The surface this binder covers is built around a β-strand of the target, with a hydrophobic patch from a helix on one side and loops and helices bearing several arginines nearby. The target is a sulfotransferase domain-containing protein from Diptera, and the binder is a 63-residue minibinder.

Target sequence: MLLFNLRSTNKSNECVNLSVMLNQFLNVRIILLVRDPRGTMQSRRHRTWCAGNPDCEDPKYVCEDLVSDYETAEELLKKYPARFRTLRYEDLSLNPYEMAQEVLQFYGLPVDAMVEEFLDSHTKVNIGGVSSTYRDSKSAPFHWKQDLKQNEIKRIQNQCTEAMKLWGYRKIDNFTDYARTFDPITLPPPFT

Starting binder: MILFQIIENEDGNKVLRIFDKDDPEGRIPEAEIPPPDSPYRLIVLIPQDSDLGPAIVAPVPKQ

Structure prediction before any mutation:
């Protein structure tokens, strides 16, 4: 969820929104990392903070935020393409070295020296295994296909049609053997 | 909802604060914003959802 708000904190402090921050030539470069809402909902089922929070398990709220964040990202990318960028978690997971090179280049960091450090910090997932590899990381964003029941996927897709369209996540229409064959990201990410 | 706040500390330096209004325990650490003539810049990675892992907020050399 990426929203901007101006507020005053006290007499010596000033709240600004992201647009003002970029307009004043602040030395900042920002990436928004997003995920397929089906994956987000699967992951939230296992979080202790989610238990007893009725809003946590409702895909409506996740997907309203995804739409709002898309609209904000669209605005920022038109105005500040050198200081703001989006990235899909699934693209990073499937093409880790290519995406890491683009991220490091965007940040202005030495690509060859830092690729492995970046990948270790953002593609390693605590999945209960002794080791996490790039191949294990490639499957991590898609475990929702096996872990969610078919009617749970249908419910998420119904609530998240607009968010999924905007971020380029394909809906499952045919549920025959989908867990093995369906590729949710054959559509390109937005803003490429 | 991610909120951005820039405050000035007692030394006159600008400080970036980023927090999720709906998940305060996921609050991103504060970081000083390097001035325009600094050899450093601030890099930020914001997970749209806290399940994507921690935010990154760090100064790095421009060159």
């Amino acid at each position: 969820m990426l929203l901007f708000n101006l507020r005053s904190t006290n007499k010596s402090n000033e709240c600004v929104n992201l647009s003002v921050m970029l307009n004043q030539f602040l030395n900042v470069r920002i990436i928004l990392l997003v995920r397929d809402p089906r994956g987000t909902m699967q992951s939230r089922r296992h979080r202790t903070w989610c238990a007893g929070n009725p809003d946590c398990e409702d895909p409506k709220y996740v997907c309203e935020d995804l739409v709002s964040d898309y609209e904000t990202a669209e605005e920022l990318l038109k105005k500040y393409p050198a200081r703001f960028r989006t990235l899909r978690y699934e693209d990073l997971s499937l093409n880790p070295y290519e995406m890491a090179q683009e991220v490091l280049q965007f940040y202005g960091l030495p690509v060859d020296a830092m690729v492995e450090e970046f990948l270790d910090s953002h593609t390693k997932v605590n999945i209960g295994g002794v080791s996490s590899t790039y191949r294990d990381s490639k499957s991590a964003p898609f475990h929702w296909k096996q872990d969610l029941k078919q009617n749970e996927i249908k419910r998420i897709q119904n609530q998240c049609t607009e968010a999924m369209k905007l971020w380029g996540y394909r809906k499952i229409d045919n549920f025959t053997d989908y867990a093995r064959t369906f590729d949710p990201i054959t559509l390109p990410p937005p803003f490429t | 909802m991610i909120l951005f706040q820039i405050i000035e500390n007692e030394d006159g330096n600008k400080v970036l604060r980023i927090f999720d209004k709906d998940d305060p325990e996921g609050r991103i650490p504060e970081a000083e914003i390097p001035p325009p003539d600094s050899p450093y810049r601030l890099i930020v990675l914001i997970p749209q959802d806290s399940d994507l892992g921690p935010a990154i907020v760090a100064p790095v050399p421009k060159q």

All structures and binding outcomes here are computational estimates, and none has been measured. At the start, binder residues 42 to 46, in its fourth strand, pair backbone to backbone with the target from N27 to L33. Each variant is built on and compared with the template, the best design so far.

What happens with L45K and D51E? Binder L45 rests against target H122, while D51 engages target S43 and R44 and forms a salt bridge with R47. Computed binding goes down sharply. No reliable binding mode emerges, so we can only infer that burying a lysine, lengthening a well-placed acid, or both, is costly.

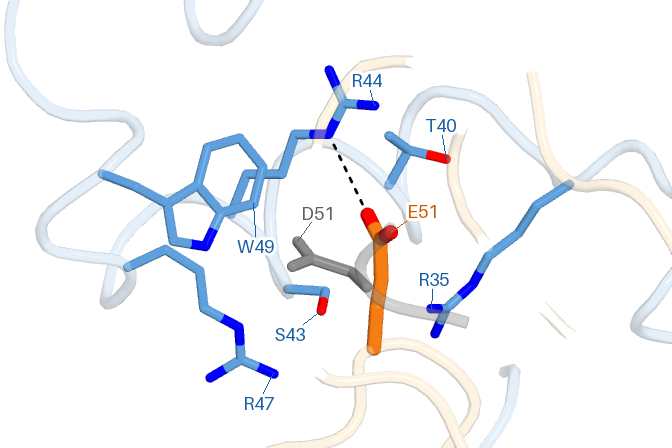
D51E is shown near target S43, R44 and R47, with the old side chain gray, the new one orange and target residues blue. Dashes in these pictures mark polar contacts in a single prediction; a bond that most other predictions lack is treated as absent in the text.

How about F4Y, I7L and R41E? Binder F4 contacts target F4, L18 and M21, I7 has no steady partner, and R41 lies against target N27 and the like-charged R29. Predicted binding is essentially unchanged, and the template stays. The binder shifts: Y4 lies along target V16 to L18, L7 grazes S8, and E41 forms a salt bridge with R29. Lost contact with target M21 may offset the better charge match.

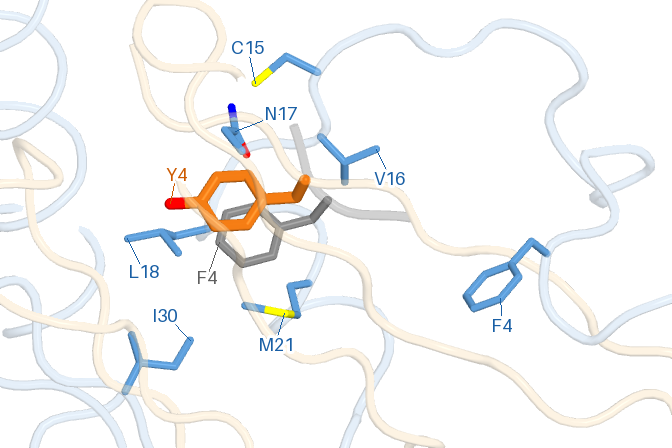
F4Y is shown with target V16, N17, L18 and M21.

Where do P36L and I46A lead? Binder P36 only brushes target N27, whereas I46 sits against target I30 and makes backbone hydrogen bonds with I31 and L33. The pair is predicted to destabilize the complex severely. The model cannot place the binder with confidence. Alanine probably leaves a gap beside the paired strands, though the proline's replacement may also contribute.

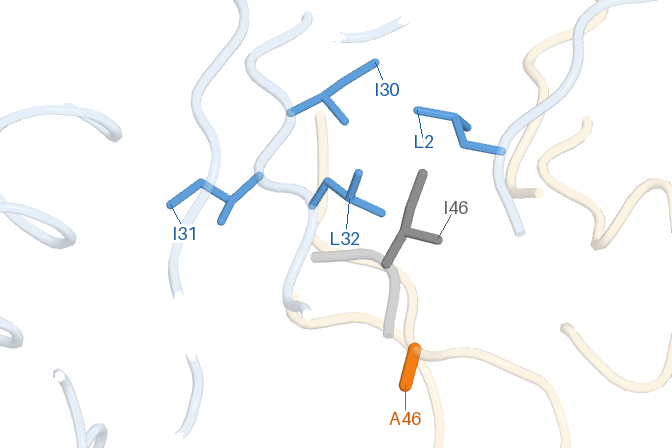
I46A is overlaid on the template's pose beside target I30, I31 and L32.

What do L3E and P47I do? Binder L3 and P47 make only glancing contact, with target L3 and L33 respectively. These mutations are expected to enhance affinity, and both enter the template. I47 now rests firmly on target L33, while E3 merely grazes target F4. Binder I46 gains contact with target L32, and I6 a backbone bond with target E14, although binder Q48 loses several contacts. Isoleucine suits a strand better than proline and offers more hydrophobic surface, a plausible explanation that this pair cannot isolate.

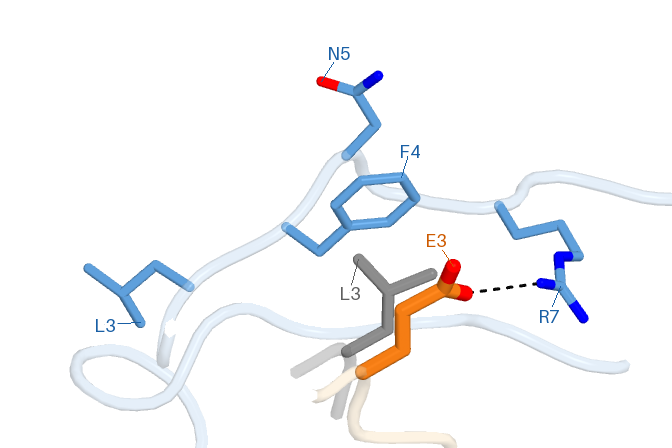
L3E is shown with target L3, F4, N5 and R7.

What follows from I6W and P34W? Binder I6 touches target V16 and bonds to the backbone of E14, and P34 skims target N27. Predicted binding is greatly reduced. With no dependable model of the complex, the cause is uncertain, but either tryptophan could be too bulky for its place.

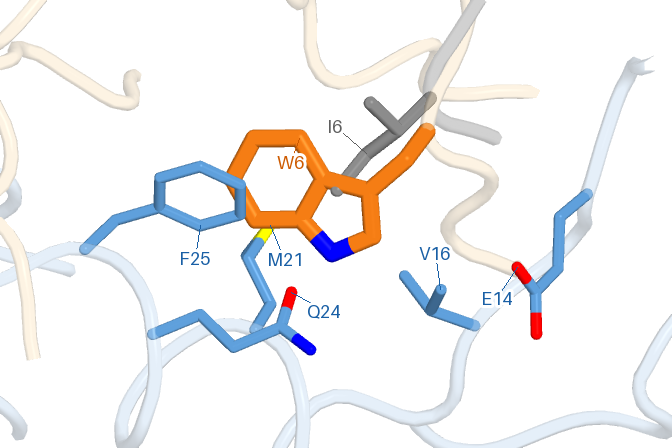
I6W is overlaid on the template's pose near target E14, V16, M21 and F25.

How does the binder respond to F4K, P24V and R41W? Its F4 lies on target L18 and M21, its P24 on target W49, and its R41 on target N27 and R29. Computed binding falls steeply. In a shifted pose, K4 keeps the backbone bond to target V16 but loses the hydrophobic contacts, and V24 leaves target W49. W41 stays against target N27 and R29 and bonds to the backbone of Y107. The lost nonpolar contacts are a likely cause.

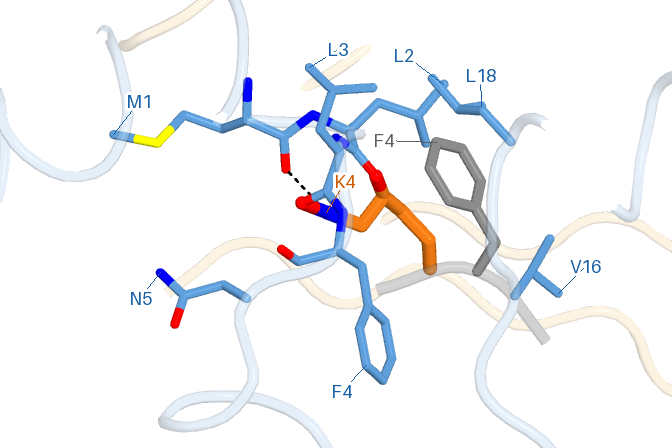
F4K is shown with target F4, V16 and L18.

And with I6M and L42F? Binder I6 still sits on target V16, while L42 touches target V28 and pairs with the backbone of N27 and R29. A large reduction in affinity is expected. No convincing pose is found. Both replacements are hydrophobic, which suggests that shape matters at one or both positions.

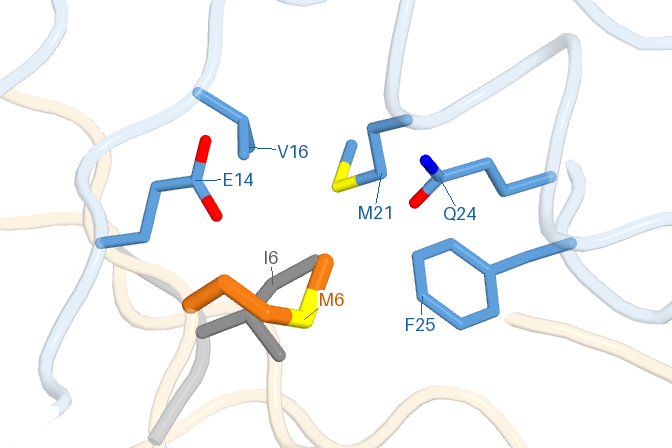
I6M is overlaid on the template's pose near target E14, V16, M21 and F25.

What comes of L42M and D49R? Binder L42 is the same strand residue beside target V28, and D49 has no steady partner in this template. Together they are predicted to destabilize the complex greatly. The binder's placement becomes uncertain. Methionine may fit poorly, or the new arginine may be repelled by nearby target R35 and R44.

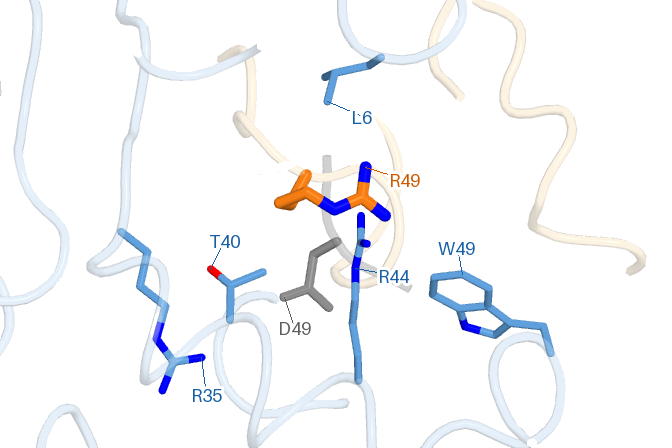
D49R is shown with target R35, T40, R44 and W49.

What is the effect of L16Q, I33L and V44T? Binder L16 contacts target M21, and I33 has no stable contact. V44 lies on target I30, with backbone bonds to R29, I31 and Y107. Computed binding drops a long way. No trustworthy pose remains to inspect, but two mutations put polar groups against hydrophobic partners. Even threonine, so like valine in shape, may pay for burying its hydroxyl.

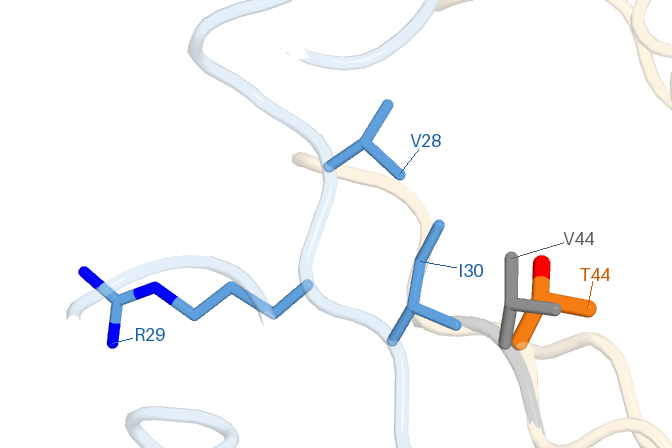
V44T is overlaid on the template's pose beside target V28, R29 and I30.

How do F19M, R41F and Q48I fare? Binder F19 has no steady partner, R41 adjoins target N27 and R29, and Q48 lightly touches target M1, R44 and D69. Predicted binding is reduced, though less drastically. F41 keeps the same neighbors, M19 grazes target C15, and I48 grazes target D69. Removing the like charge at 41 is not enough in this combination, and the contacts offer no clear reason for the decline.

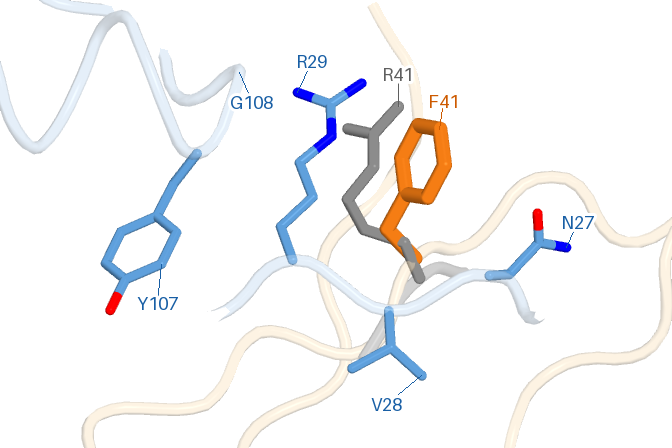
R41F is shown with target N27, R29 and Y107.

What about F19I and I43L? Binder F19 makes no lasting target contact, and I43 leans on target Y107. This pair is expected to reduce affinity substantially. Yet L43 still reaches target Y107 and I19 remains without a partner, so the contacts do not explain the result. An effect on the binder's own fold is one possibility.

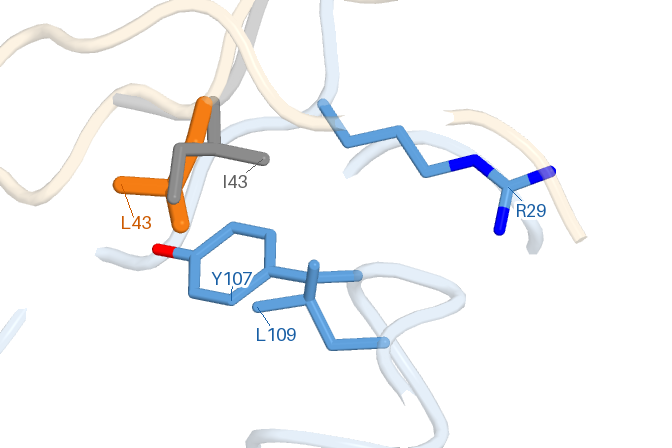
I43L is shown with target R29, Y107 and L109.

Where do I2K, P36E and R41E take us? Binder I2 has a backbone bond with target M1, P36 brushes target N27, and R41 still faces target R29. Computed binding goes up, and all three mutations join the template. The pose shifts, leaving K2 without a steady partner. E36 rests on target L26 and makes a backbone hydrogen bond to N27, and E41 forms a salt bridge with target R29. Binder D22 also gains a salt bridge with target R44. Turning repulsion into attraction probably helps, but R41E made the same bridge earlier with no net gain, so it cannot take sole credit.

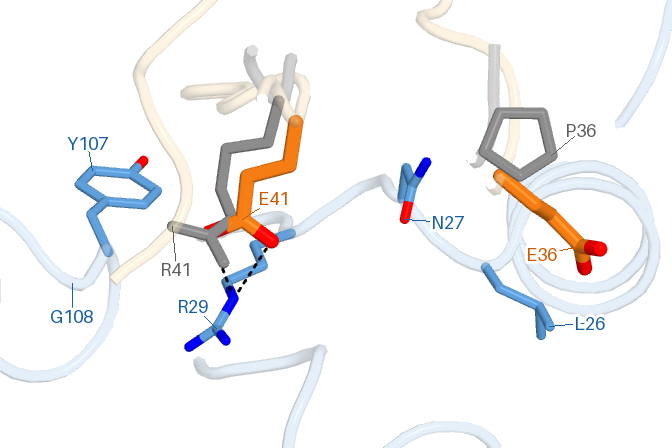
R41E and P36E are shown with target L26, N27 and R29.

What happens with F4M, E8D and D49A? Binder F4 now touches target V16 and L18, and E8 grazes target K11. In this template D49 has a salt bridge with target R35 and a hydrogen bond to T40. Predicted binding is much reduced. As the binder moves, M4 finds target L18, M21 and I30 but loses the backbone bond to V16, and D8 has no partner. A49 touches only target T40, and binder D22 parts from target R44. Losing these salt bridges may outweigh the new hydrophobic contacts.

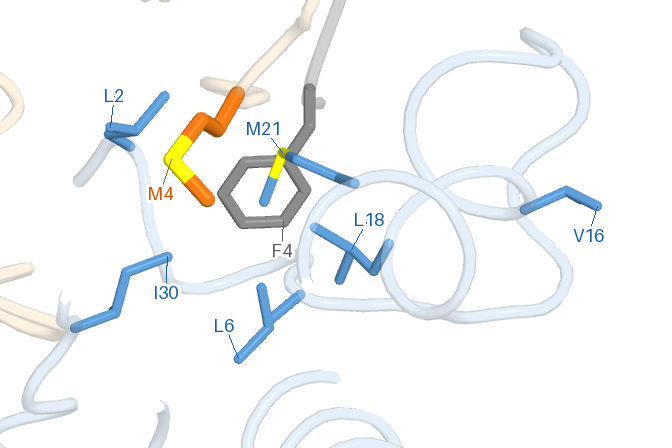
F4M is shown with target V16, L18, M21 and I30.

How do K14R, E36P and I43P play out? Binder K14 lies on target F25, E36 on target L26 and N27, and I43 on target Y107. The complex is predicted to be strongly destabilized. In the altered pose, R14 and binder I6 and I33 all lose target F25, and P36 only skims target N27. P43 still touches target Y107, but proline may distort the pairing strand, adding to the losses around the target's loop.

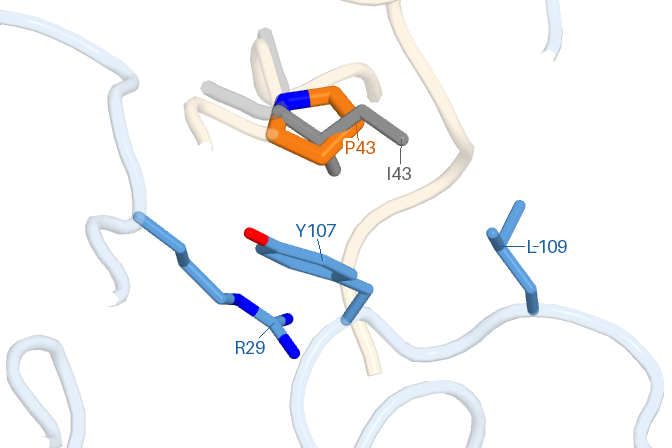
I43P is shown with target R29, Y107 and L109.

What do I7A and K62G bring? Binder I7 grazes target S12, and K62 makes a hydrogen bond to target N27. Computed binding goes down by a wide margin. Neither new residue holds a contact, the pose moves, and binder E36 loses its bond to target N27. Weakened anchoring there is a plausible cause, although smaller side chains could also loosen the binder's fold.

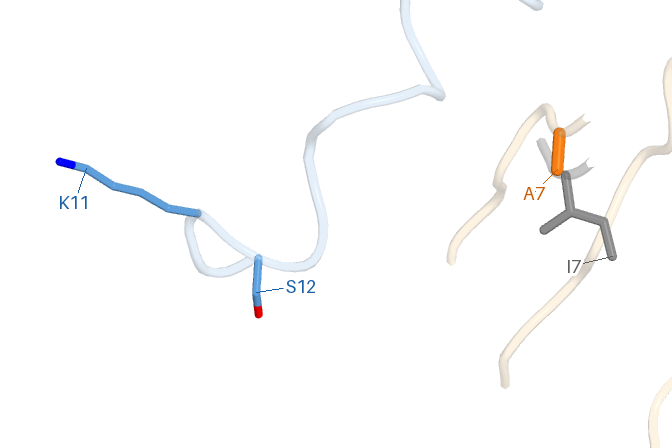
I7A is shown with target K11 and S12.

The best design overall is the template carrying I2K, L3E, P36E, R41E and P47I. Its interface is modelled with confidence, and its predicted binding is far better than that of the start.

Final binder: MKEFQIIENEDGNKVLRIFDKDDPEGRIPEAEIPPEDSPYELIVLIIQDSDLGPAIVAPVPKQ

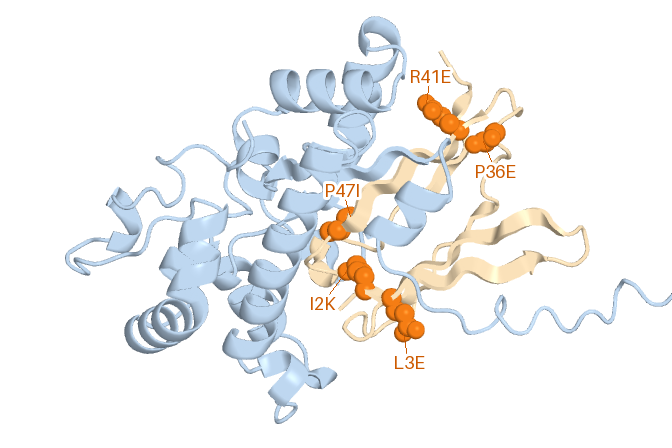
The final complex is shown with the target pale blue, the binder pale orange and the side chains that differ from the start as orange spheres.

So what does this target want? The predictions favor an unbroken binder strand paired with target N27 to L33 and lined with aliphatic side chains: L42, I43, V44, L45, I46 and I47. Beside it, they favor an aromatic residue at binder position 4, with I6 and L16, covering the hydrophobic patch of target V16, L18, M21 and F25.

Around this core they favor acids facing the target's arginines: binder E41 at R29, D49 at R35, D22 at R44 and D51 at R47. Binder E36 and K62 add hydrogen bonds to target N27.

The changes to avoid are polar groups, prolines or cavities in the pairing strand, reshaped side chains at binder positions 6 and 42, and positive charge facing the arginines. Because every variant combined mutations, these remain inferences about individual positions.